# A helical minibinder and its interface with a DUF1508 protein

The target is a DUF1508 domain-containing protein from Micrococcaceae, and the sequence shown may be one domain of it. The site considered here spans several strands, the loops beside them and a helical region.

Target sequence: MAAVIELFHDRDDAYRFRLKTPDGTVIAVSKPFPDKAAAVAGIRAVRECAGTGLITDLCLPRPHTAGAPRRPVGPAIN

Starting binder, 90 residues: MSDAEFDETLRVARGMAVVFMADIPLSERQRRRFASIFDAMSRRESVPTARRKLSTFLRSARRSGLEDDARSLIEMLRSIVRLHAKFMAS

Here is the predicted structure of the unmutated complex.
């Protein structure tokens, strides 16, 4: 769609992700993560925060019962 | 870039910013100032307005000694404010 989150290795062998516009401009780069799983968890957190739409409510993570998404996201508070 | 593409980019950038802020001990006032930058860009407020709100946030973070802790967040804010300026000029 309009924005892409891209996972990559930097030159120090750390995992990072970056936000790119449709024209390829990089507008944000994450801090380095020690492993791929940590970086992927960060990307997932970004998607969850972006999906709620409220910045003040998004200052806190919203883990519901598990964090692992086994339910459809849109219809219910989980 | 279209209006829809810009709004989608702001939406994802807000999510990324929240994740970045989880590790930074910002005050409630600093969080509100942060949110006001995105709100201004979302409302298509003027480029000088968005830049002024960014400057206000940066001064507050520097005064609190958080500039180094917030380096990635600050770099992102600068980039998105530049994107807003380019969008408003197009």
């Amino acid at each position: 769609m309009a924005a892409v989150i891209e996972l990559f290795h930097d030159r120090d062998d750390a995992y990072r992700f970056r936000l790119k516009t449709p024209d390829g401009t990089v507008i944000a780069v994450s801090k380095p993560f020690p492993d791929k799983a940590a970086a992927v968890a960060g990307i997932r957190a970004v998607r969850e925060c972006a999906g709620t739409g409220l910045i003040t409510d998004l200052c806190l993570p919203r883990p519901h019962t598990a964090g692992a998404p086994r339910r459809p996201v849109g219809p219910a508070i989980n | 870039m279209s209006d829809a593409e810009f709004d989608e980019t702001l939406r994802v950038a807000r999510g990324m910013a929240v994740v970045f802020m989880a590790d930074i001990p910002l005050s409630e006032r600093q969080r509100r100032r942060f949110a006001s930058i995105f709100d201004a860009m979302s409302r298509r407020e003027s480029v000088p307005t968005a830049r002024r709100k960014l400057s206000t946030f940066l001064r507050s973070a520097r005064r609190s000694g958080l500039e180094d802790d917030a380096r990635s967040l600050i770099e992102m804010l600068r980039s998105i404010v530049r994107l807003h300026a380019k969008f408003m000029a197009s």

Nothing here is measured: every structure and outcome comes from computational prediction. Each candidate is built on the baseline, the best design up to that point, and compared with it. Substitutions are always in the binder, and residues belong to the binder unless identified as the target's.

## Helices 1 and 4 across the site

R11→A underperforms the starting design in silico. The arginine, on helix 1, lies against target A50 and hydrogen-bonds to its backbone, whereas alanine hardly reaches it. Losing this link to the target's helix probably outweighs the contacts that appear between E5 and target M1 and between T9 and target A3.

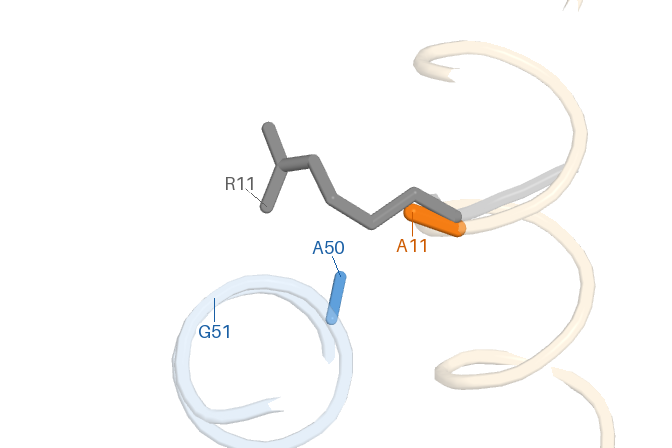
R11→A beside target A50 and G51, with the old side chain in gray, the new one in orange and target residues in blue. Throughout, dashed lines are the polar contacts of just the one model drawn; a bond that most other predictions lack is treated as absent in the text.

T9→I/V18→A comes out level with the baseline and is not kept. On helix 1, I9 rests on target T21, which threonine only grazes. A18 keeps valine's contact with target C49 but gives up target I55, L58 and C59, and the binder changes position. A gain may offset a loss, or neither substitution may matter much.

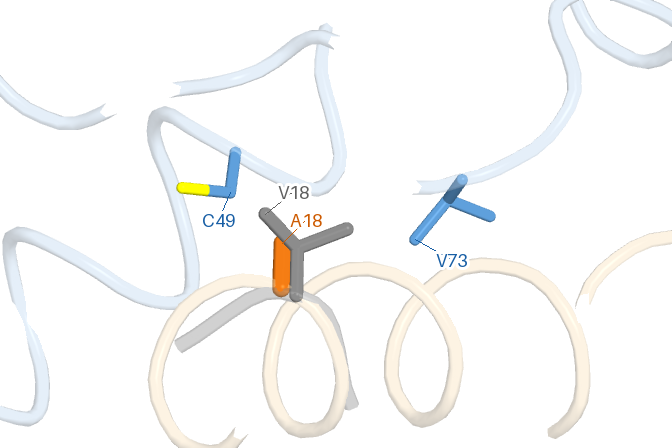
V18→A near target C49 and V73, with the old binder overlaid on the new pose.

With S72→D/I80→F, both on helix 4, the candidate comes out behind in the prediction. F80 reaches beyond target I27 to target L19 and A28, while D72 only brushes target K31 and forms no salt bridge. Elsewhere, V18 and M21 gain target L60, and R14 loses target I55. The ring may crowd the strands, or the acid may be poorly placed, but the pair does not separate these explanations.

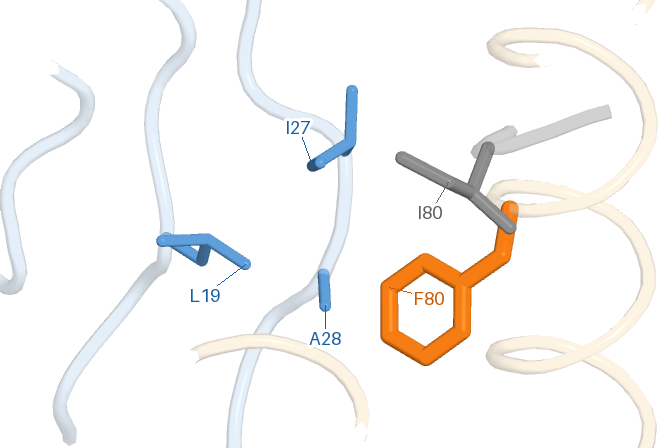
I80→F with target L19, I27 and A28.

V18→I/V19→L underperforms in silico. I18 loses valine's close fit against target C49, I55, L58 and C59, leaving only glancing contact with target T56 and C59. L19 holds target V46 but lets go of target A45. Both side chains grow yet touch less, which suggests that shape matters more than added hydrophobic bulk along this part of helix 1.

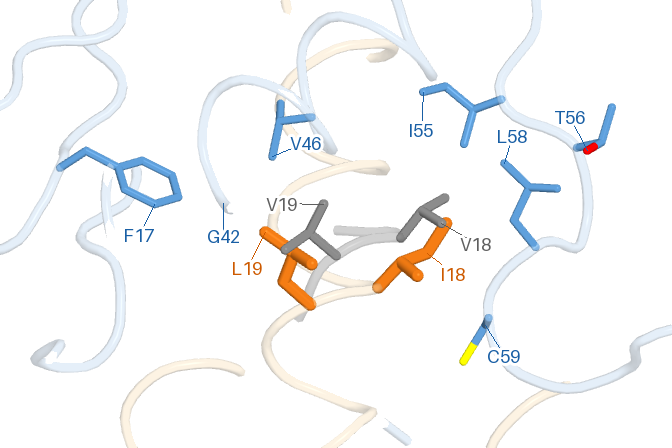
V18→I/V19→L among target residues including V46, I55, T56, L58 and C59.

The prediction puts F20→Q behind the baseline. The helix 1 phenylalanine lies on target S30, whereas glutamine hydrogen-bonds to the backbone of target K31. Meanwhile, D23 loses its salt bridge to that lysine and V18 leaves target C49. The new bond, even with added contacts from E5 and T9, apparently does not repay these losses.

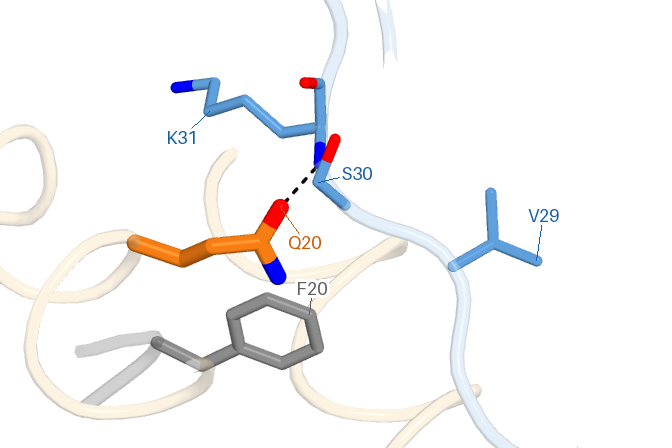
F20→Q alongside target V29, S30 and K31.

I80→L outperforms the starting design in silico and becomes the baseline. Both side chains sit against target I27, so the contacts do not explain the gain. Leucine branches farther from the backbone and generally suits a helix better than isoleucine, which may help here.

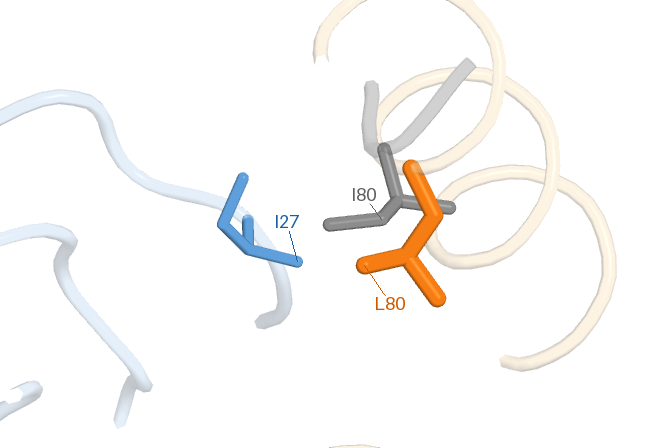
I80→L next to target I27.

A13→V comes out far behind in the prediction. The helix 1 alanine just reaches target L19, while valine presses on target L19 and I27, and binder M1 loses target T21. A likely reading is that there is little room between helix and strands here, so even a small branched side chain disturbs the fit.

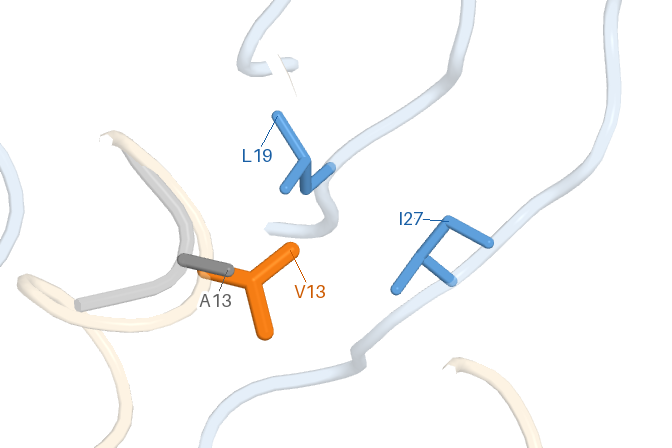
A13→V facing target L19 and I27.

V12→L/S79→N comes out ahead, and both substitutions join L80 in the baseline. Position 12 keeps target L19 and exchanges target I5 for A3. N79 stays against target I27 and hydrogen-bonds to its backbone, a bond that serine makes in the starting design but not in the L80 baseline. The binder also resettles, moving its M1 from target T21 to P22. Either substitution, or both, could supply the benefit.

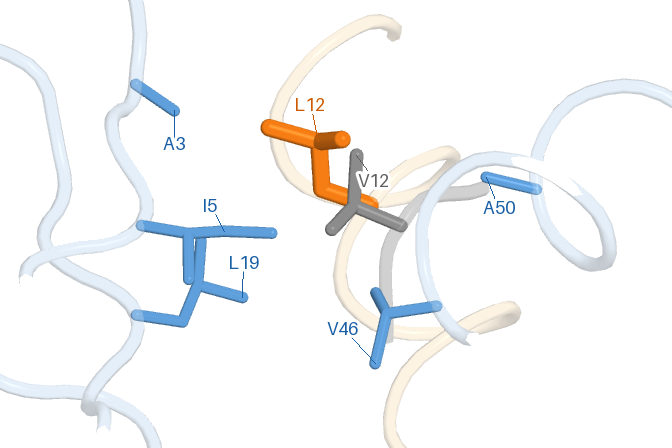
V12→L surrounded by target A3, I5, L19, V46 and A50.

## The rim and the center of the interface

E28→L, on helix 2, leaves the predicted standing essentially unchanged and is not carried forward. Neither side chain makes lasting contact with the target, which probably explains why exchanging a charge for a hydrophobic group matters so little. V18 loses target L58 at no evident cost.

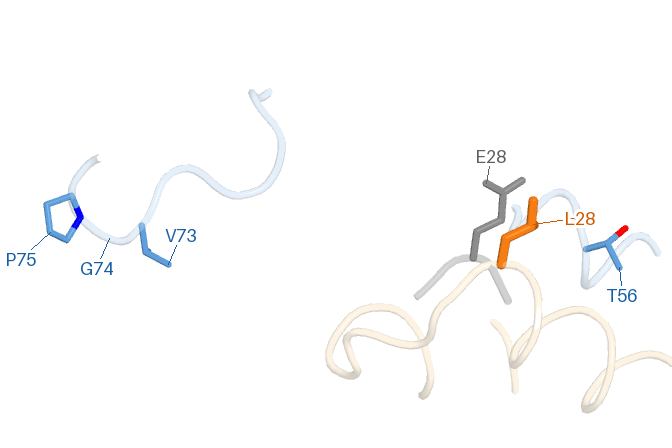
E28→L shown with target T56, V73, G74 and P75.

M16→E underperforms by a wide margin in silico. Methionine extends from helix 1 into a hydrophobic patch formed by target F17, L19, A28 and V46. Glutamate retains only target F17 and V46, and R14 loses target I55. The likely penalty comes from stripping water off a carboxylate and placing it among nonpolar side chains.

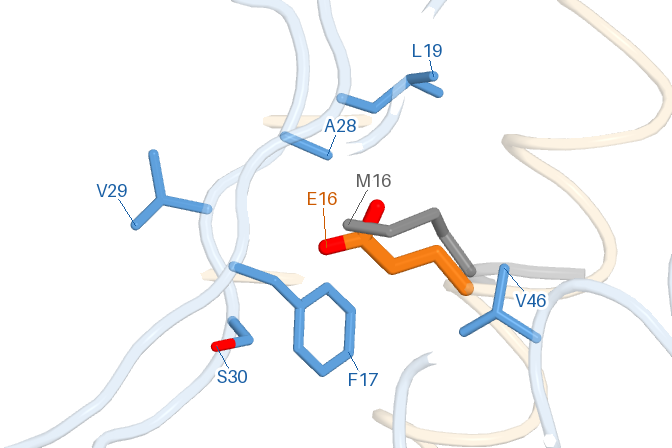
M16→E amid target F17, L19, A28, V29, S30 and V46.

E5→D ties with the baseline in the prediction, and E5 stays. The shorter acid still rests on target P22, and L12 picks up target I5. This position near the start of helix 1 seems to tolerate a small change in length when the charge is preserved.

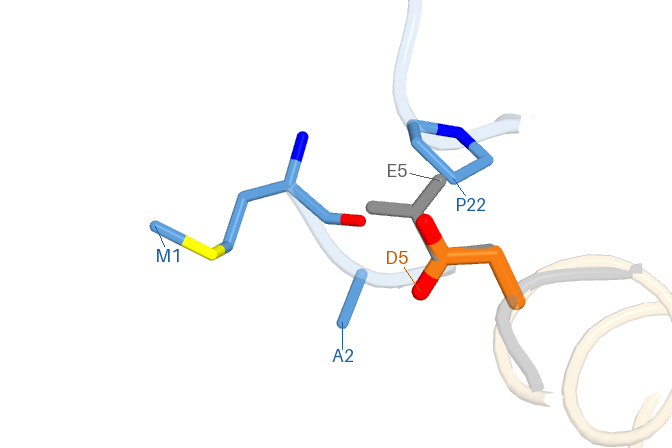
E5→D near target M1, A2 and P22.

The candidate with G15→Y/L83→W comes out far behind. Glycine only skims the target's helix, whereas Y15 lies against target C49, A50 and I55. On helix 4, W83 keeps target T21 and adds target I27. The binder moves, bringing T9 onto target T21 and P22 but separating E5 from target P22, R11 from target A50 and L12 from target A3. One or both rings probably displace the existing interface.

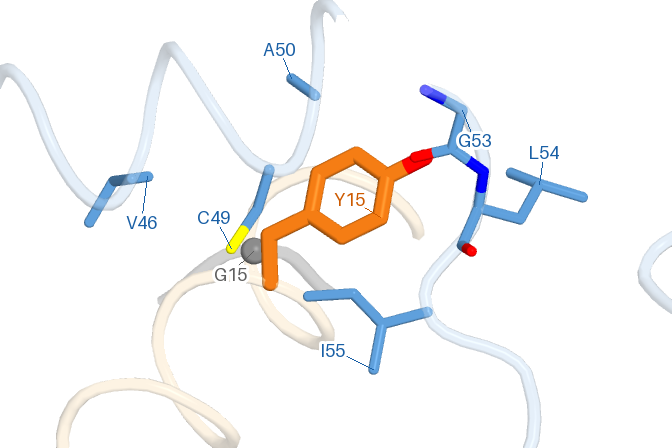
G15→Y with target residues including V46, C49, A50 and I55.

In silico, E5→Y underperforms the baseline. Tyrosine leaves target P22 for target M1, and the binder's own M1 loses target P22 too, although F34 gains target I55. Since aspartate keeps the proline contact and does no harm, the cost may lie in releasing this loop or in losing the charge.

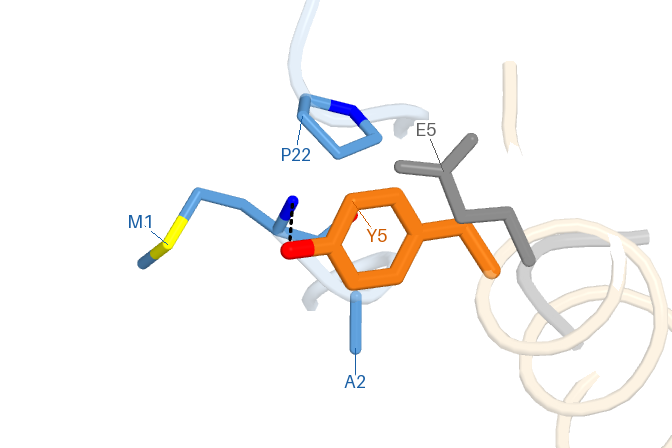
E5→Y beside target M1, A2 and P22.

## The target's strands and the surrounding binder helices

M76→D falls far behind in the prediction. Like methionine, the aspartate on helix 4 touches target A28, and it adds a hydrogen bond to the backbone of target V29. The binder shifts: M1 and E5 leave target P22, E5 moves to target M1, and T9 replaces L12 on target A3. Holding a charge against this strand plausibly costs more than the hydrogen bond returns.

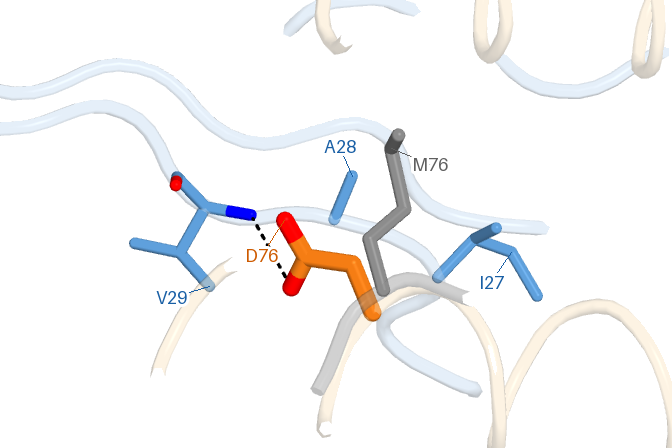
M76→D along target I27, A28 and V29.

D39→N/P48→G performs on a par with the baseline in silico and is not retained. D39, on helix 2, only grazes target I55, and asparagine has no stable partner on the target. Position 48, on helix 3, makes no consistent target contact as either proline or glycine. Both appear peripheral to the interface.

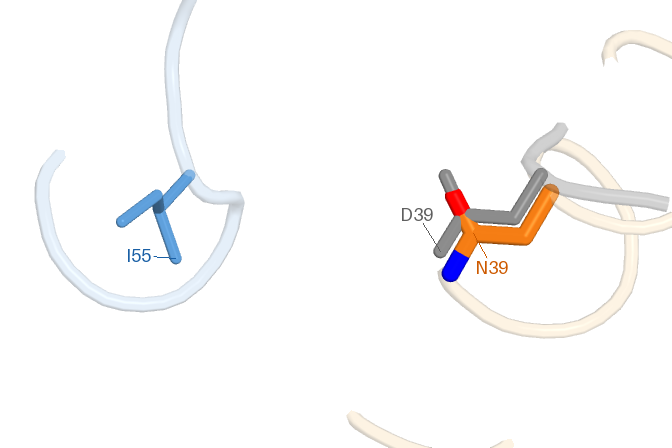
D39→N with target I55.

E5→L/M76→R underperforms severely in silico. In the baseline, E5 meets target P22 and M76 meets target A28, but this candidate cannot be placed reliably on the target, so its contacts are unknown. A poor tolerance for charge at position 76 would agree with the aspartate result, although L5 may also contribute.

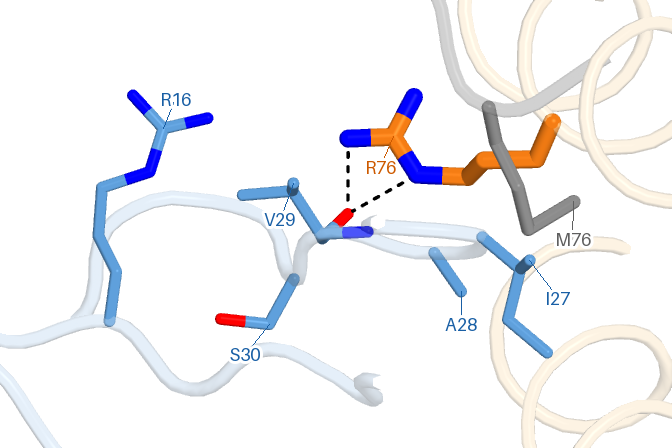
M76→R shown with target R16, I27, A28, V29 and S30.

The prediction places T9→F/L12→W far behind the baseline. F9 covers target A3, L19, T21 and I27, where threonine makes at most light contact. W12 keeps target A3 but leaves target L19 for target I5, V46 and R47. The binder repositions, gaining contacts with target S30 and I55 while E5 loses target P22, R11 loses target A50 and M16 loses target L19. Together, the rings seem too bulky for helix 1 to sit as before.

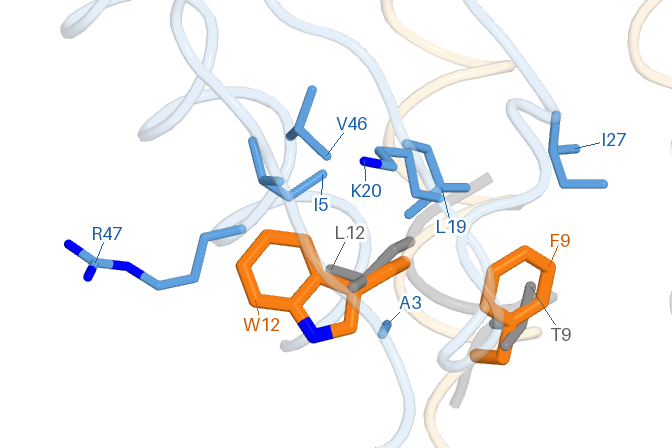
T9→F/L12→W among target residues including A3, I5, L19, I27, V46 and R47.

M16→F comes out about even, so methionine remains. The ring preserves the contacts with target F17, L19, A28 and V46 and adds target I5 and R18, while L12 also reaches target I5. Set beside the glutamate result, this suggests that the patch needs a nonpolar occupant but accepts more than one shape.

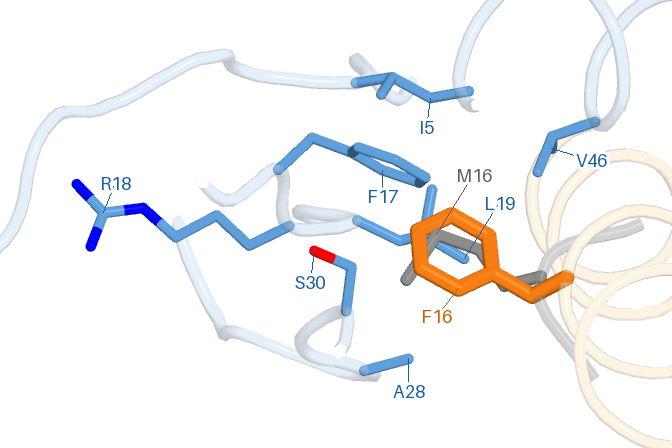
M16→F amid target I5, F17, R18, L19, A28, S30 and V46.

F34→V/S72→L outperforms the baseline in silico, and both substitutions are kept. Serine only brushes target V29, whereas L72 lies against target K31, whose long aliphatic stem can suit a nonpolar neighbor. Position 34, on helix 2, has no persistent target contact before or after. As the binder adjusts, L83 gains target I27, R14 loses target I55 and F20 loses target S30. The L72 contact is the more visible change, but an indirect effect of V34 cannot be excluded.

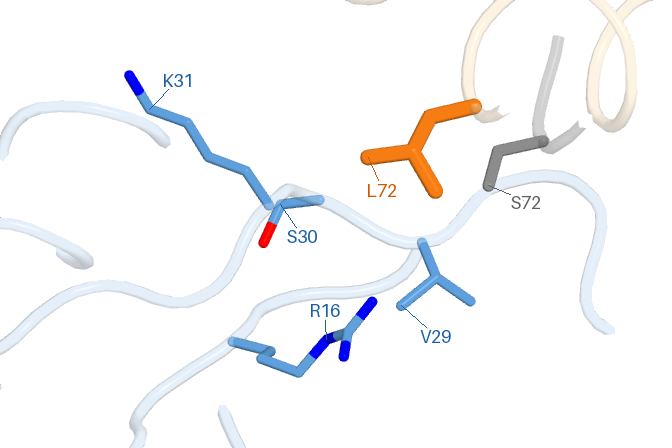
S72→L near target R16, V29, S30 and K31.

## The interface as a whole

The best design of the series carries V12→L/F34→V/S72→L/S79→N/I80→L. It comes out far ahead of the starting design in the prediction, and its interface is modelled with confidence.

Final sequence: MSDAEFDETLRLARGMAVVFMADIPLSERQRRRVASIFDAMSRRESVPTARRKLSTFLRSARRSGLEDDARLLIEMLRNLVRLHAKFMAS

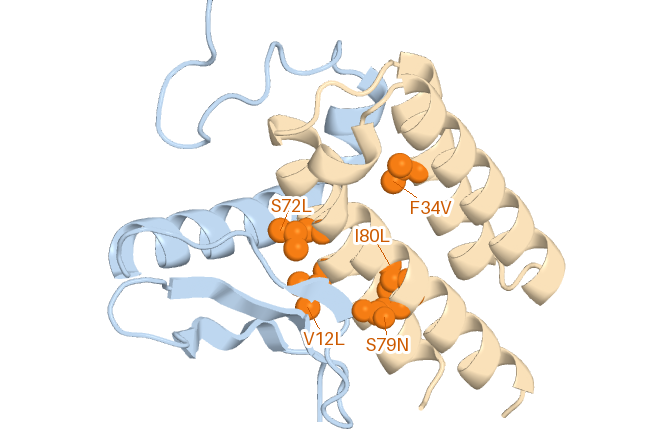
The whole final complex, with the target in pale blue, the binder in pale orange and the side chains that differ from the start as orange spheres.

The predictions favor a largely nonpolar face built from helices 1 and 4. On helix 1, position 16 needs a sizable hydrophobic side chain, methionine or phenylalanine, against target F17, A28 and V46. Around it, L12 meets target A3 and L19, and the compact V18 and V19 meet the target's helical region. On helix 4, M76, L80 and L83 gather around target I27, with leucine preferred to isoleucine at position 80, while L72 lies on target K31.

Polar side chains fit where they have a suitable partner: R11 at target A50, D23 in a salt bridge with target K31, and N79 at the backbone of target I27. Either acid serves at position 5 beside target P22, and phenylalanine is preferred to glutamine at position 20. The support for L12, N79, V34 and L72 comes only from paired substitutions.

The predictions disfavor acids at positions 16 and 76, and possibly any charge at 76. They also favor keeping position 13 small, and the paired candidates caution against large rings at positions 9, 12, 15, 80 and 83. Added bulk often creates new contacts while displacing existing ones, so the favored side chains are those that fill the available space without crowding it.